Designing a minibinder against a TerB family protein

How can a small protein cover an oily patch while satisfying the charges around it? That was the problem posed by this TerB family tellurite resistance protein from Flavobacteriaceae, whose largely helical site mixes hydrophobic side chains with acidic and basic ones. The starting binder had 93 residues in three helices, with a long loop after the first. All structures and binding effects described here were predicted, and none were measured.

Target sequence: MNTEQNKYHNEFAGLVKITMRDGDASESEKGFLSHLATKLGMSSSEYDGIMENYLSYPLETIPTNKMKLENLYTLTQLVCEDDSITGNEQKSWLERMGKGMGFAHQNVPYIADKSIKMMQGGADLDAFVDGITNINQ

Starting binder sequence: SEEDEALEAAAEAKEKKKEKESAKNDGEGSELFNPDADEEFIAAFNATMKIVRRIMRMYQRKIKKGDKKAKEELKEYKKGFLKILHTHMPNAN

The predicted pose of the binder on its target:
């Protein structure tokens, strides 16, 4: 067994769990997942095994609060870089996702707004984490 | 390539070290977070973000090497990730 492939399997199963959480994946989503698996170096049998048994894969590490902030940074990059999502749509996307990411609901509107402003201002990860952590100051 | 594999292994080791260090200080900014959040979803989301960052690192190396298609391919992956996350994120309530 290739131990490097095993690391990707648990993470990939996590993505499949999200995709399947409210029903079967669409054909478009299956196409994306299959293409991604190939890029990550999975064989077709490894991919099929995960798609058939994703619930049997161990739960990935529950992120620390700092890792949740890094995940917010990554998500904010995706949202701000997408040229089809503009203005209030960016904030709406981050507000919707902020609750699911584990942020307190009362803070989500301010976190979303601050995240976008910091990303647009060119903040790196460390500056981003500092800015969000001190949002009340 | 062998060089890309070594670079990715180094990036993964750095990420793991950062996780261990953050676990030691996991009280900072605690009022920002929901203590009753769905840990199963958050763990799956964390796993997804690790894949996103891996794809971004992989393609950033390709861009540096002059791969002409890498920017557009990365853009398409980013759109795919966003679409899945937006479609399947829990309700805002």
């Amino acid at each position: 067994m290739n131990t490097e492939q095993n690391k990707y399997h648990n993470e990939f199963a996590g993505l499949v769990k999200i995709t399947m959480r409210d029903g079967d994946a669409s054909e478009s989503e299956k196409g994306f997942l299959s293409h991604l698996a190939t890029k990550l170096g999975m064989s077709s049998s490894e991919y099929d095994g995960i798609m058939e048994n994703y619930l049997s894969y161990p739960l990935e590490t529950i992120p620390t609060n700092k890792m949740k902030l890094e995940n917010l940074y990554t998500l904010t990059q995706l949202v701000c870089e997408d040229d089809s999502i503009t203005g209030n749509e960016q904030k709406s996307w981050l507000e919707r996702m902020g609750k699911g990411m584990g942020f307190a609901h009362q803070n989500v509107p301010y976190i979303a707004d601050k995240s976008i402003k910091m990303m647009q201002g060119g903040a790196d990860l460390d500056a981003f984490v500092d800015g969000i952590t001190n949002i009340n100051q | 390539s062998e060089e890309d594999e070594a670079l990715e292994a180094a990036a993964e080791a750095k990420e793991k070290k950062k996780e261990k260090e953050s676990a030691k200080n996991d009280g900072e900014g605690s009022e920002l977070f929901n203590p009753d959040a769905d840990e199963e979803f958050i763990a799956a989301f964390n796993a997804t973000m690790k894949i996103v960052r891996r794809i971004m690192r992989m393609y950033q190396r390709k861009i540096k090497k002059g791969d002409k298609k890498a920017k557009e391919e990365l853009k398409e992956y980013k759109k795919g990730f966003l679409k899945i996350l937006h479609t399947h994120m829990p309700n805002a309530n």

Every mutation was in the binder, and each variant was built on and compared with the best design so far. The target's residues are identified as such.

1. With K18R, G29Y and M56K, the predicted interaction was reinforced. In helix 1, R18 kept the lysine's salt bridge to target E70. In the long loop, Y29 packed against target L69 and T133, where glycine had made no steady contact. In helix 2, methionine had only grazed the target, whereas K56 hydrogen-bonded to target Q77 and paired with target E81. Added burial and charge pairing were both plausible causes, and all three mutations were carried forward.

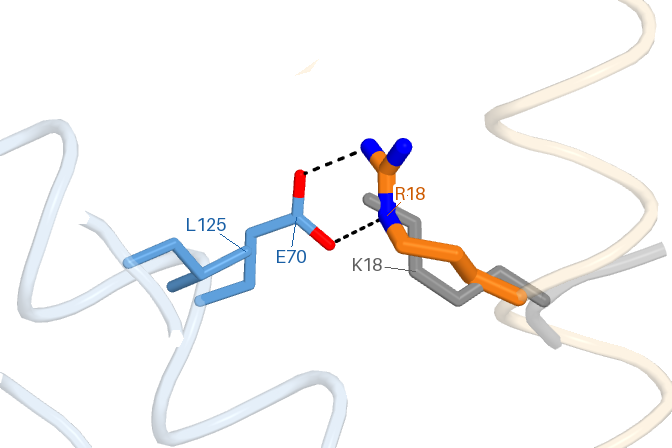
K18R near target E70 and L125, with the old side chain gray, the new one orange and target residues blue. In every panel, a dashed line is a polar contact in that particular model; only those that persist from model to model count as bonds in the text.

2. The K79R, N91G variant was predicted to perform on par with the best design so far. In helix 3, lysine had paired with target D82 and D83, while arginine paired only with D82 and packed against it. Position 91, in the tail, made no steady contact either way. Neither mutation was kept.

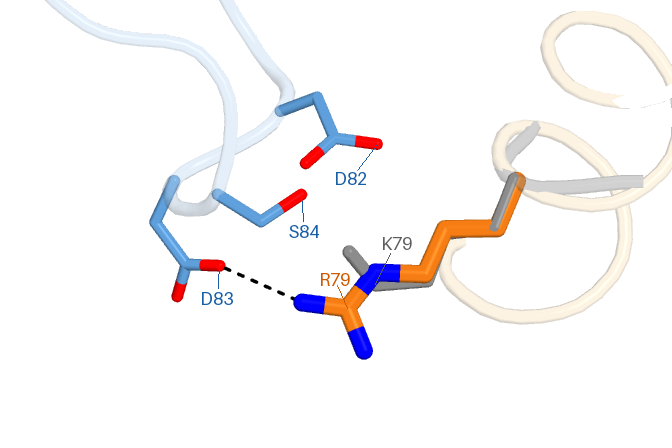
K79R beside target D82, D83 and S84.

3. The N34D, Y77L, K79R variant showed essentially unchanged predicted binding and was set aside. Loop position 34 bonded to target G102 through the backbone, which aspartate preserved. In helix 3, Y77 had covered target F32, L36 and K39, but the smaller leucine reached only L36. R79 again paired with target D82.

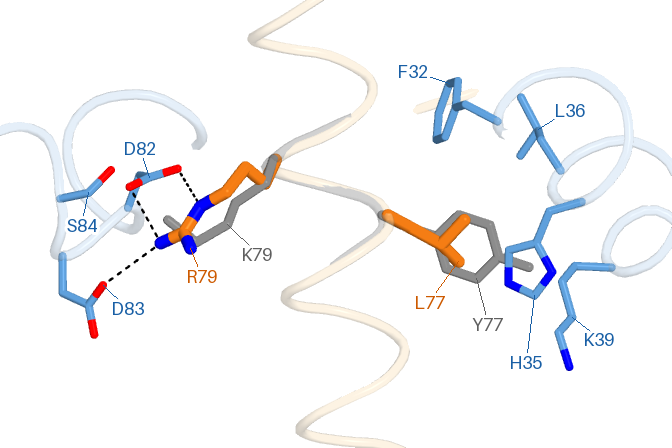
Y77L and K79R with target F32, H35, L36, K39, D82, D83 and S84.

4. When Y29F and N93Q were introduced, the computed verdict was no change, and neither was kept. Phenylalanine covered target L69 and T133 as tyrosine had, suggesting that this loop contact needed no hydroxyl. Neither amide at the binder's C-terminus held a steady contact.

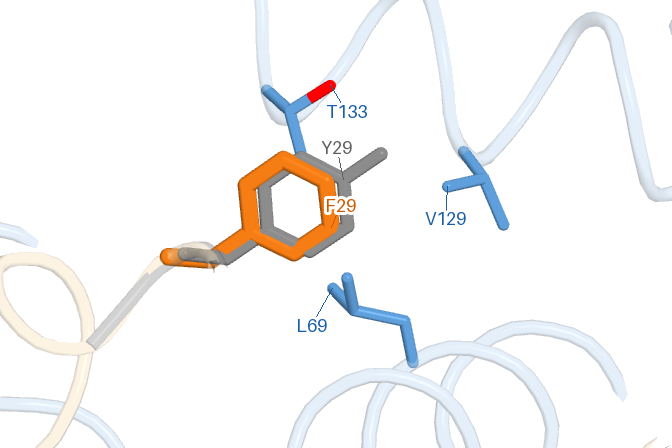
Y29F near target L69, V129 and T133.

5. R18P, E19L and F45L left the modelled interaction undisturbed and were dropped. In helix 1, P18 lost the salt bridge to target E70, and L19 gave up packing on target M67, so these contacts appeared dispensable in this combination. In helix 2, L45 kept target M101 but exchanged target N71 and L75 for I18, remaining in hydrophobic company.

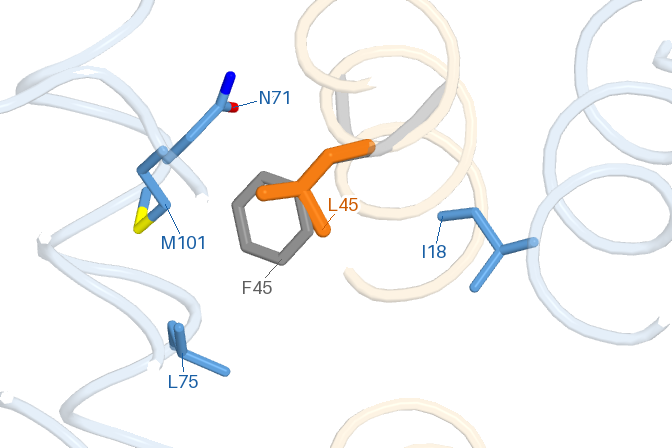
F45L among target I18, N71, L75 and M101.

6. The D26Q, A47K variant matched the best design so far in the predictions and did not replace it. Loop residue Q26 kept a backbone bond to target N65 but left target T64. In helix 2, A47 had touched only target E11, while lysine also reached target G14 and L59 and hydrogen-bonded to target N10 and the P58 backbone. Immobilizing a flexible side chain may have offset those gains.

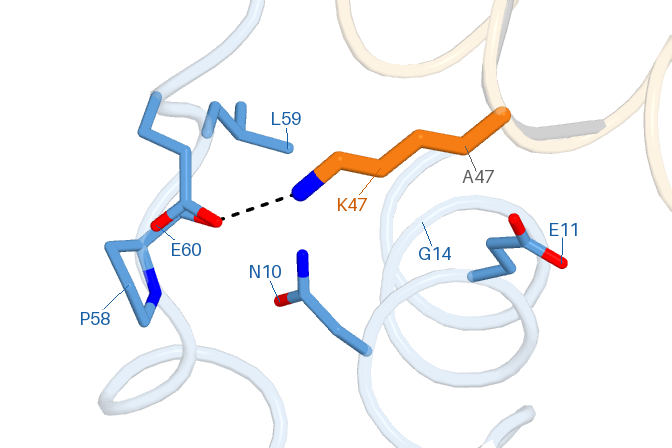
A47K with target N10, E11, G14, P58, L59 and E60.

7. The E12M, F33W, N34I variant showed poorer predicted binding and was discarded. In helix 1, M12 traded a salt bridge with target K7 for packing on target Y8. The bulkier loop residues kept their contacts and added packing around target G102, but binder E31 lost its backbone bond to target N107. Loop crowding or the missing charge pair could have been responsible.

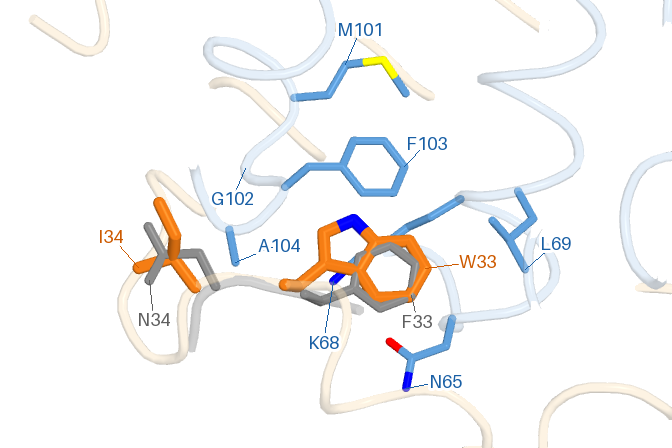
F33W and N34I against target N65, K68, L69 and M101 to A104.

8. Once N46W, H88E and M89I were introduced, predicted binding was impaired, and none was kept. In helix 2, W46 packed more widely but lost asparagine's hydrogen bond to target N71. At the end of helix 3, H88 had hydrogen-bonded to target D22 and E29, whereas glutamate put a negative charge beside both. That repulsion was a plausible cause, though it was not isolated. Tail residue I89 still touched target M97.

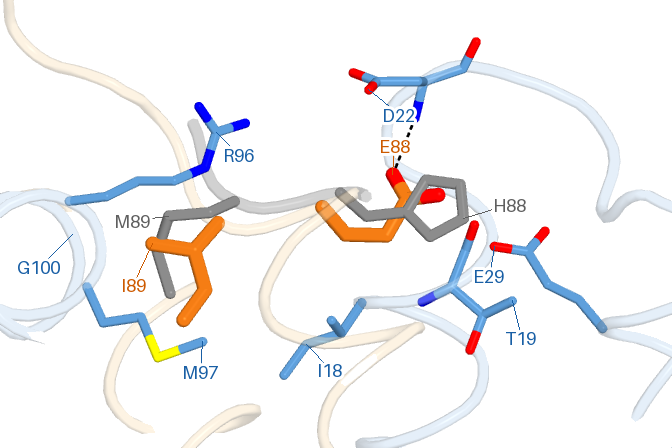
H88E and M89I with target I18, T19, D22, E29, R96, M97 and G100.

9. With F33Y and Y77I, the predicted interaction held steady, so both were dropped. Loop residue Y33 gained a hydrogen bond to the target N65 backbone but lost packing on target L69. I77 retained only target F32, further evidence that this helix 3 position could manage with less bulk.

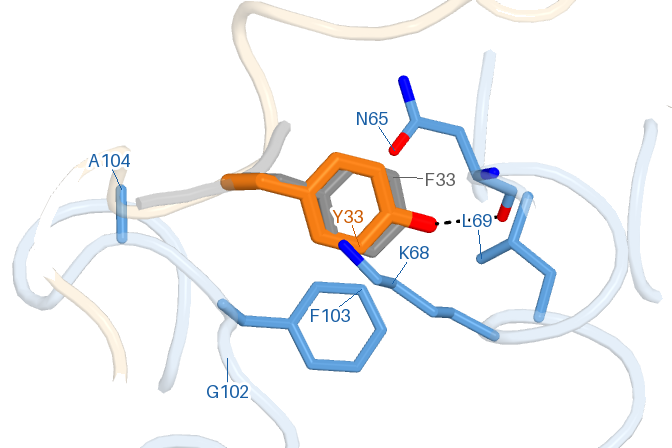
F33Y with target N65, K68, L69, G102, F103 and A104.

10. The Y77M, G80V, H88F variant was predicted to perform about as well as the best design so far and was not adopted. In helix 3, M77 touched only target F32, which V80 also packed against more fully than glycine had. F88 lost histidine's side-chain hydrogen bonds yet still lay against target I18, T19, R21 and E29. A ring's fit may therefore have mattered more than those bonds, unless V80 compensated.

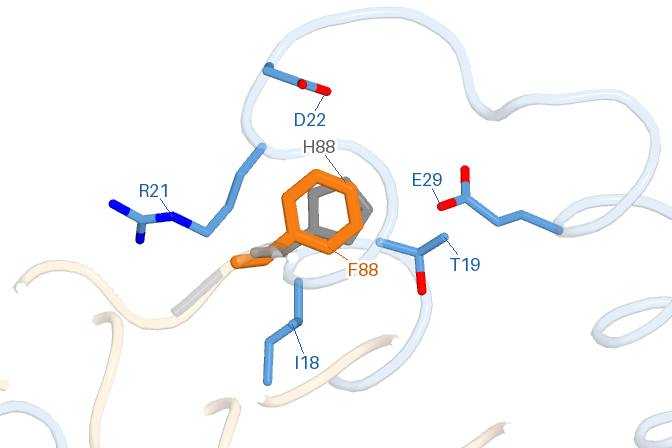
H88F against target I18, T19, R21, D22 and E29.

11. The D26P, E39Q, R54E variant showed no real change in predicted binding and was set aside. P26 in the loop and Q39 in helix 2 only brushed target N65 and I62, respectively. Further along helix 2, E54 kept arginine's hydrogen bond and packing with target Y8. It lost a salt bridge to target E11 but escaped the like charge of target K7, effects that may have cancelled.

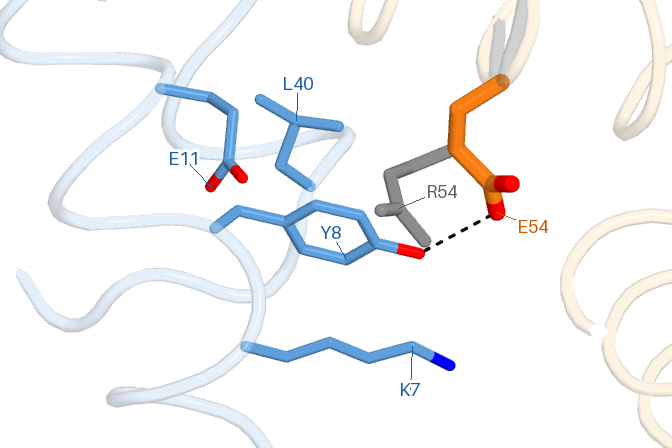
R54E near target K7, Y8, E11 and L40.

12. Introducing S30T and K79R made no difference to the computed verdict, and neither was kept. Loop position 30 merely grazed target N65 either way. R79 retained target D82 and exchanged the D83 salt bridge for a hydrogen bond to target S84. Either basic side chain seemed adequate for this acidic patch.

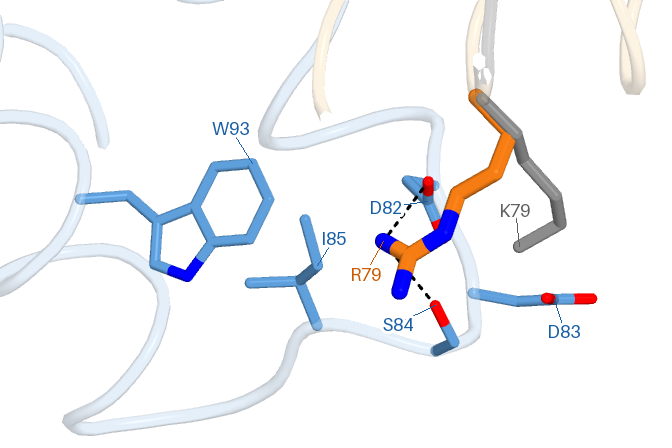
K79R with target D82, D83, S84, I85 and W93.

13. E31K and E40N left the predicted interaction much as it was and were not retained. Loop residue K31 lost packing on target N136 but still bonded to target N107 through its backbone, probably explaining why charge reversal was tolerated. In helix 2, N40 rested on target L59 as glutamate had.

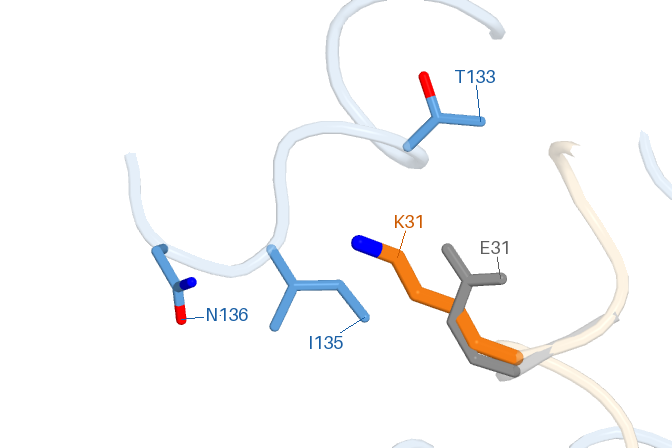
E31K near target T133, I135 and N136.

14. The F33A, I55F, T87I variant was modelled as level with the best design so far, which stayed in place. A33 surrendered most of the loop's ring packing on target N65, K68, L69 and F103. In helix 2, F55 extended from target L36 to K39 and L40, possibly making up the loss. Position 87 in helix 3 remained barely in contact.

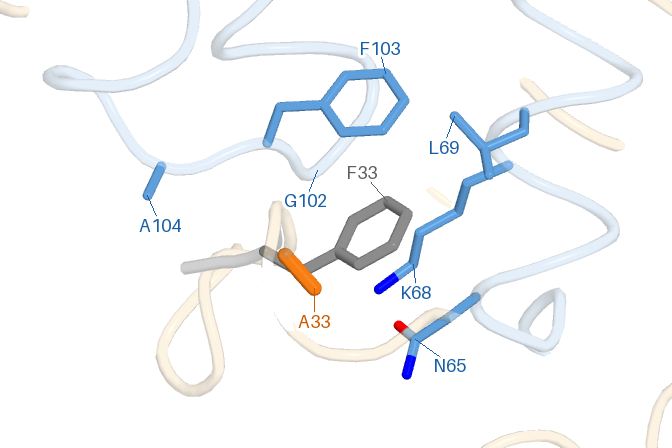
F33A with target N65, K68, L69, G102, F103 and A104.

15. The L32T, H88Q variant showed weaker predicted binding and was discarded. Loop residue T32 kept its backbone bond to target A104 but shifted its packing from target T133 to F103. Q88 still hydrogen-bonded to target D22, yet lost target E29 and the packing on target R21. This fitted a preference for a ring at 88, although L32T could also have contributed.

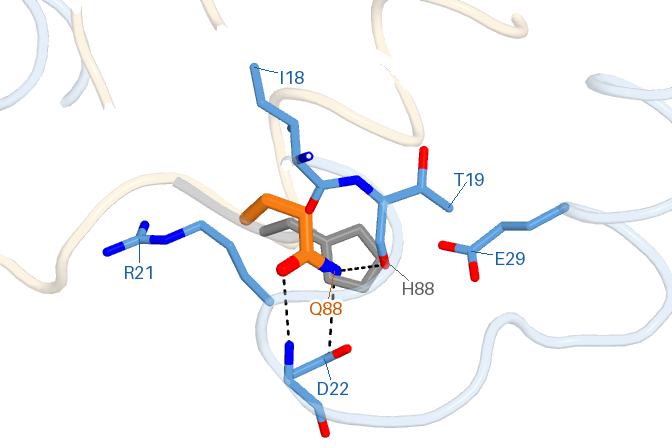
H88Q with target I18, T19, R21, D22 and E29.

16. When F45Y, Y59F and F81W were introduced, predicted binding stayed about the same, and none was kept. In helix 2, Y45 gained a hydrogen bond to the target N71 backbone but left target L75, while F59 lost its hydrogen bond to target K39 and kept the packing. In helix 3, W81 held target F32 and exchanged target L36 for L78. These aromatic swaps seemed to trade comparable contacts.

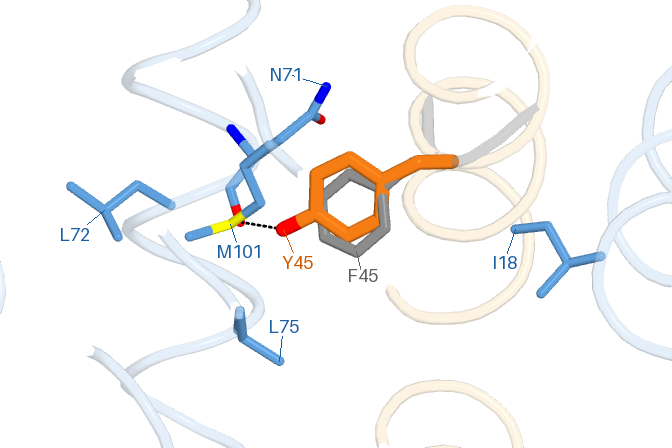
F45Y among target I18, N71, L72, L75 and M101.

17. With F41L and R54H, both in helix 2, the predicted interaction was strengthened, and both were carried forward. L41 kept target G100 but released target I18 and R21. H54 retained its hydrogen bond and packing with target Y8, leaving target K7, E11 and L40, while binder I51 gained packing on target Y8 and L40. Smaller side chains may have let the helix settle better. Escaping target K7 was not a sufficient explanation, since E54 had done that too, and neither mutation was tested alone.

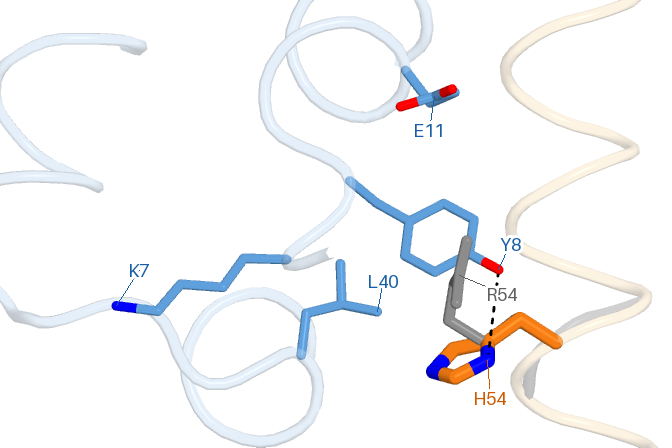
R54H near target K7, Y8, E11 and L40.

18. The E2Y, R53H variant was predicted to perform worse than the best design so far and was dropped. Position 2, in helix 1, made no steady contact before or after. In helix 2, R53 had paired with target E70 and hydrogen-bonded to target N71 and T74, but the shorter, mostly neutral histidine held only T74. Losing that network was the likelier cause.

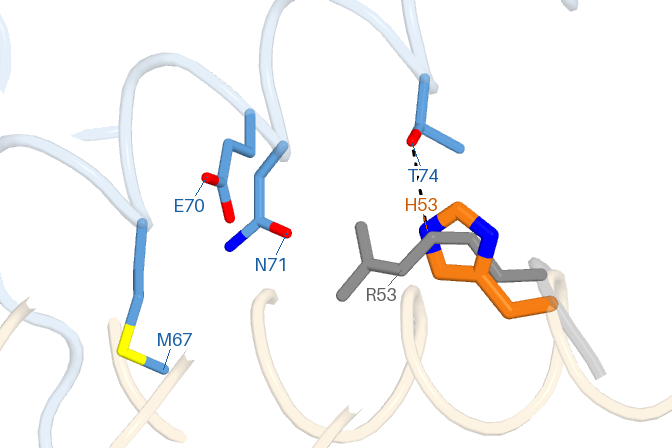
R53H with target M67, E70, N71 and T74.

19. The D26E, N93R variant showed unchanged predicted binding and was not kept. Loop residue E26 left target T64 and only skimmed target N65. At the C-terminus, R93 lost a backbone bond to target H105 and just brushed target K99. These peripheral contacts apparently counted for little.

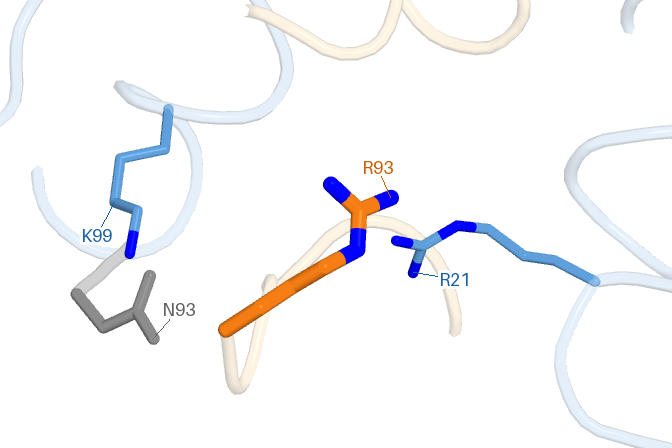
N93R near target R21 and K99, with the old binder laid onto the new pose.

The best design overall was variant 17, carrying K18R, G29Y, M56K, F41L and R54H. It was predicted to bind far better than the start, with a confidently modelled interface.

Final binder sequence: SEEDEALEAAAEAKEKKREKESAKNDGEYSELFNPDADEELIAAFNATMKIVRHIKRMYQRKIKKGDKKAKEELKEYKKGFLKILHTHMPNAN

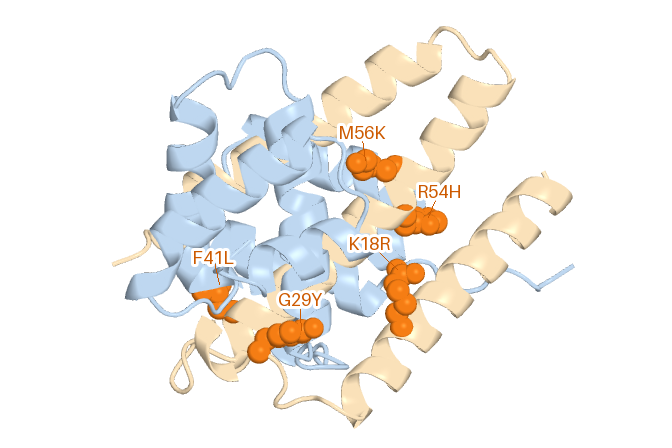
The final complex, with the target pale blue, the binder pale orange and side chains that differ from the start as orange spheres.

The predictions favored two binder helices laying hydrophobic side chains across the site: F45, M49, I51, V52 and I55 in helix 2, and F81, L82, I84 and L85 in helix 3. These covered target residues including L15, I18, F32, L36, L75 and L78, though most of these binder positions were never varied. Around them, the favored arrangement was a long basic residue at binder 53 for target E70, lysine at 56 for target Q77 and E81, either basic residue at 79 for target D82, and a ring at 88. An aromatic at 29 and the compact pair L41 and H54 also belonged to variants with improved predictions. The long loop bonded to the target mainly through its backbone, and binder positions 26, 31 and 77 tolerated substitution.

The predictions argued against shortening R53, replacing H88 with glutamate or glutamine, and enlarging binder 33 and 34 together. Each warning came from a variant with several mutations, so each remained an inference.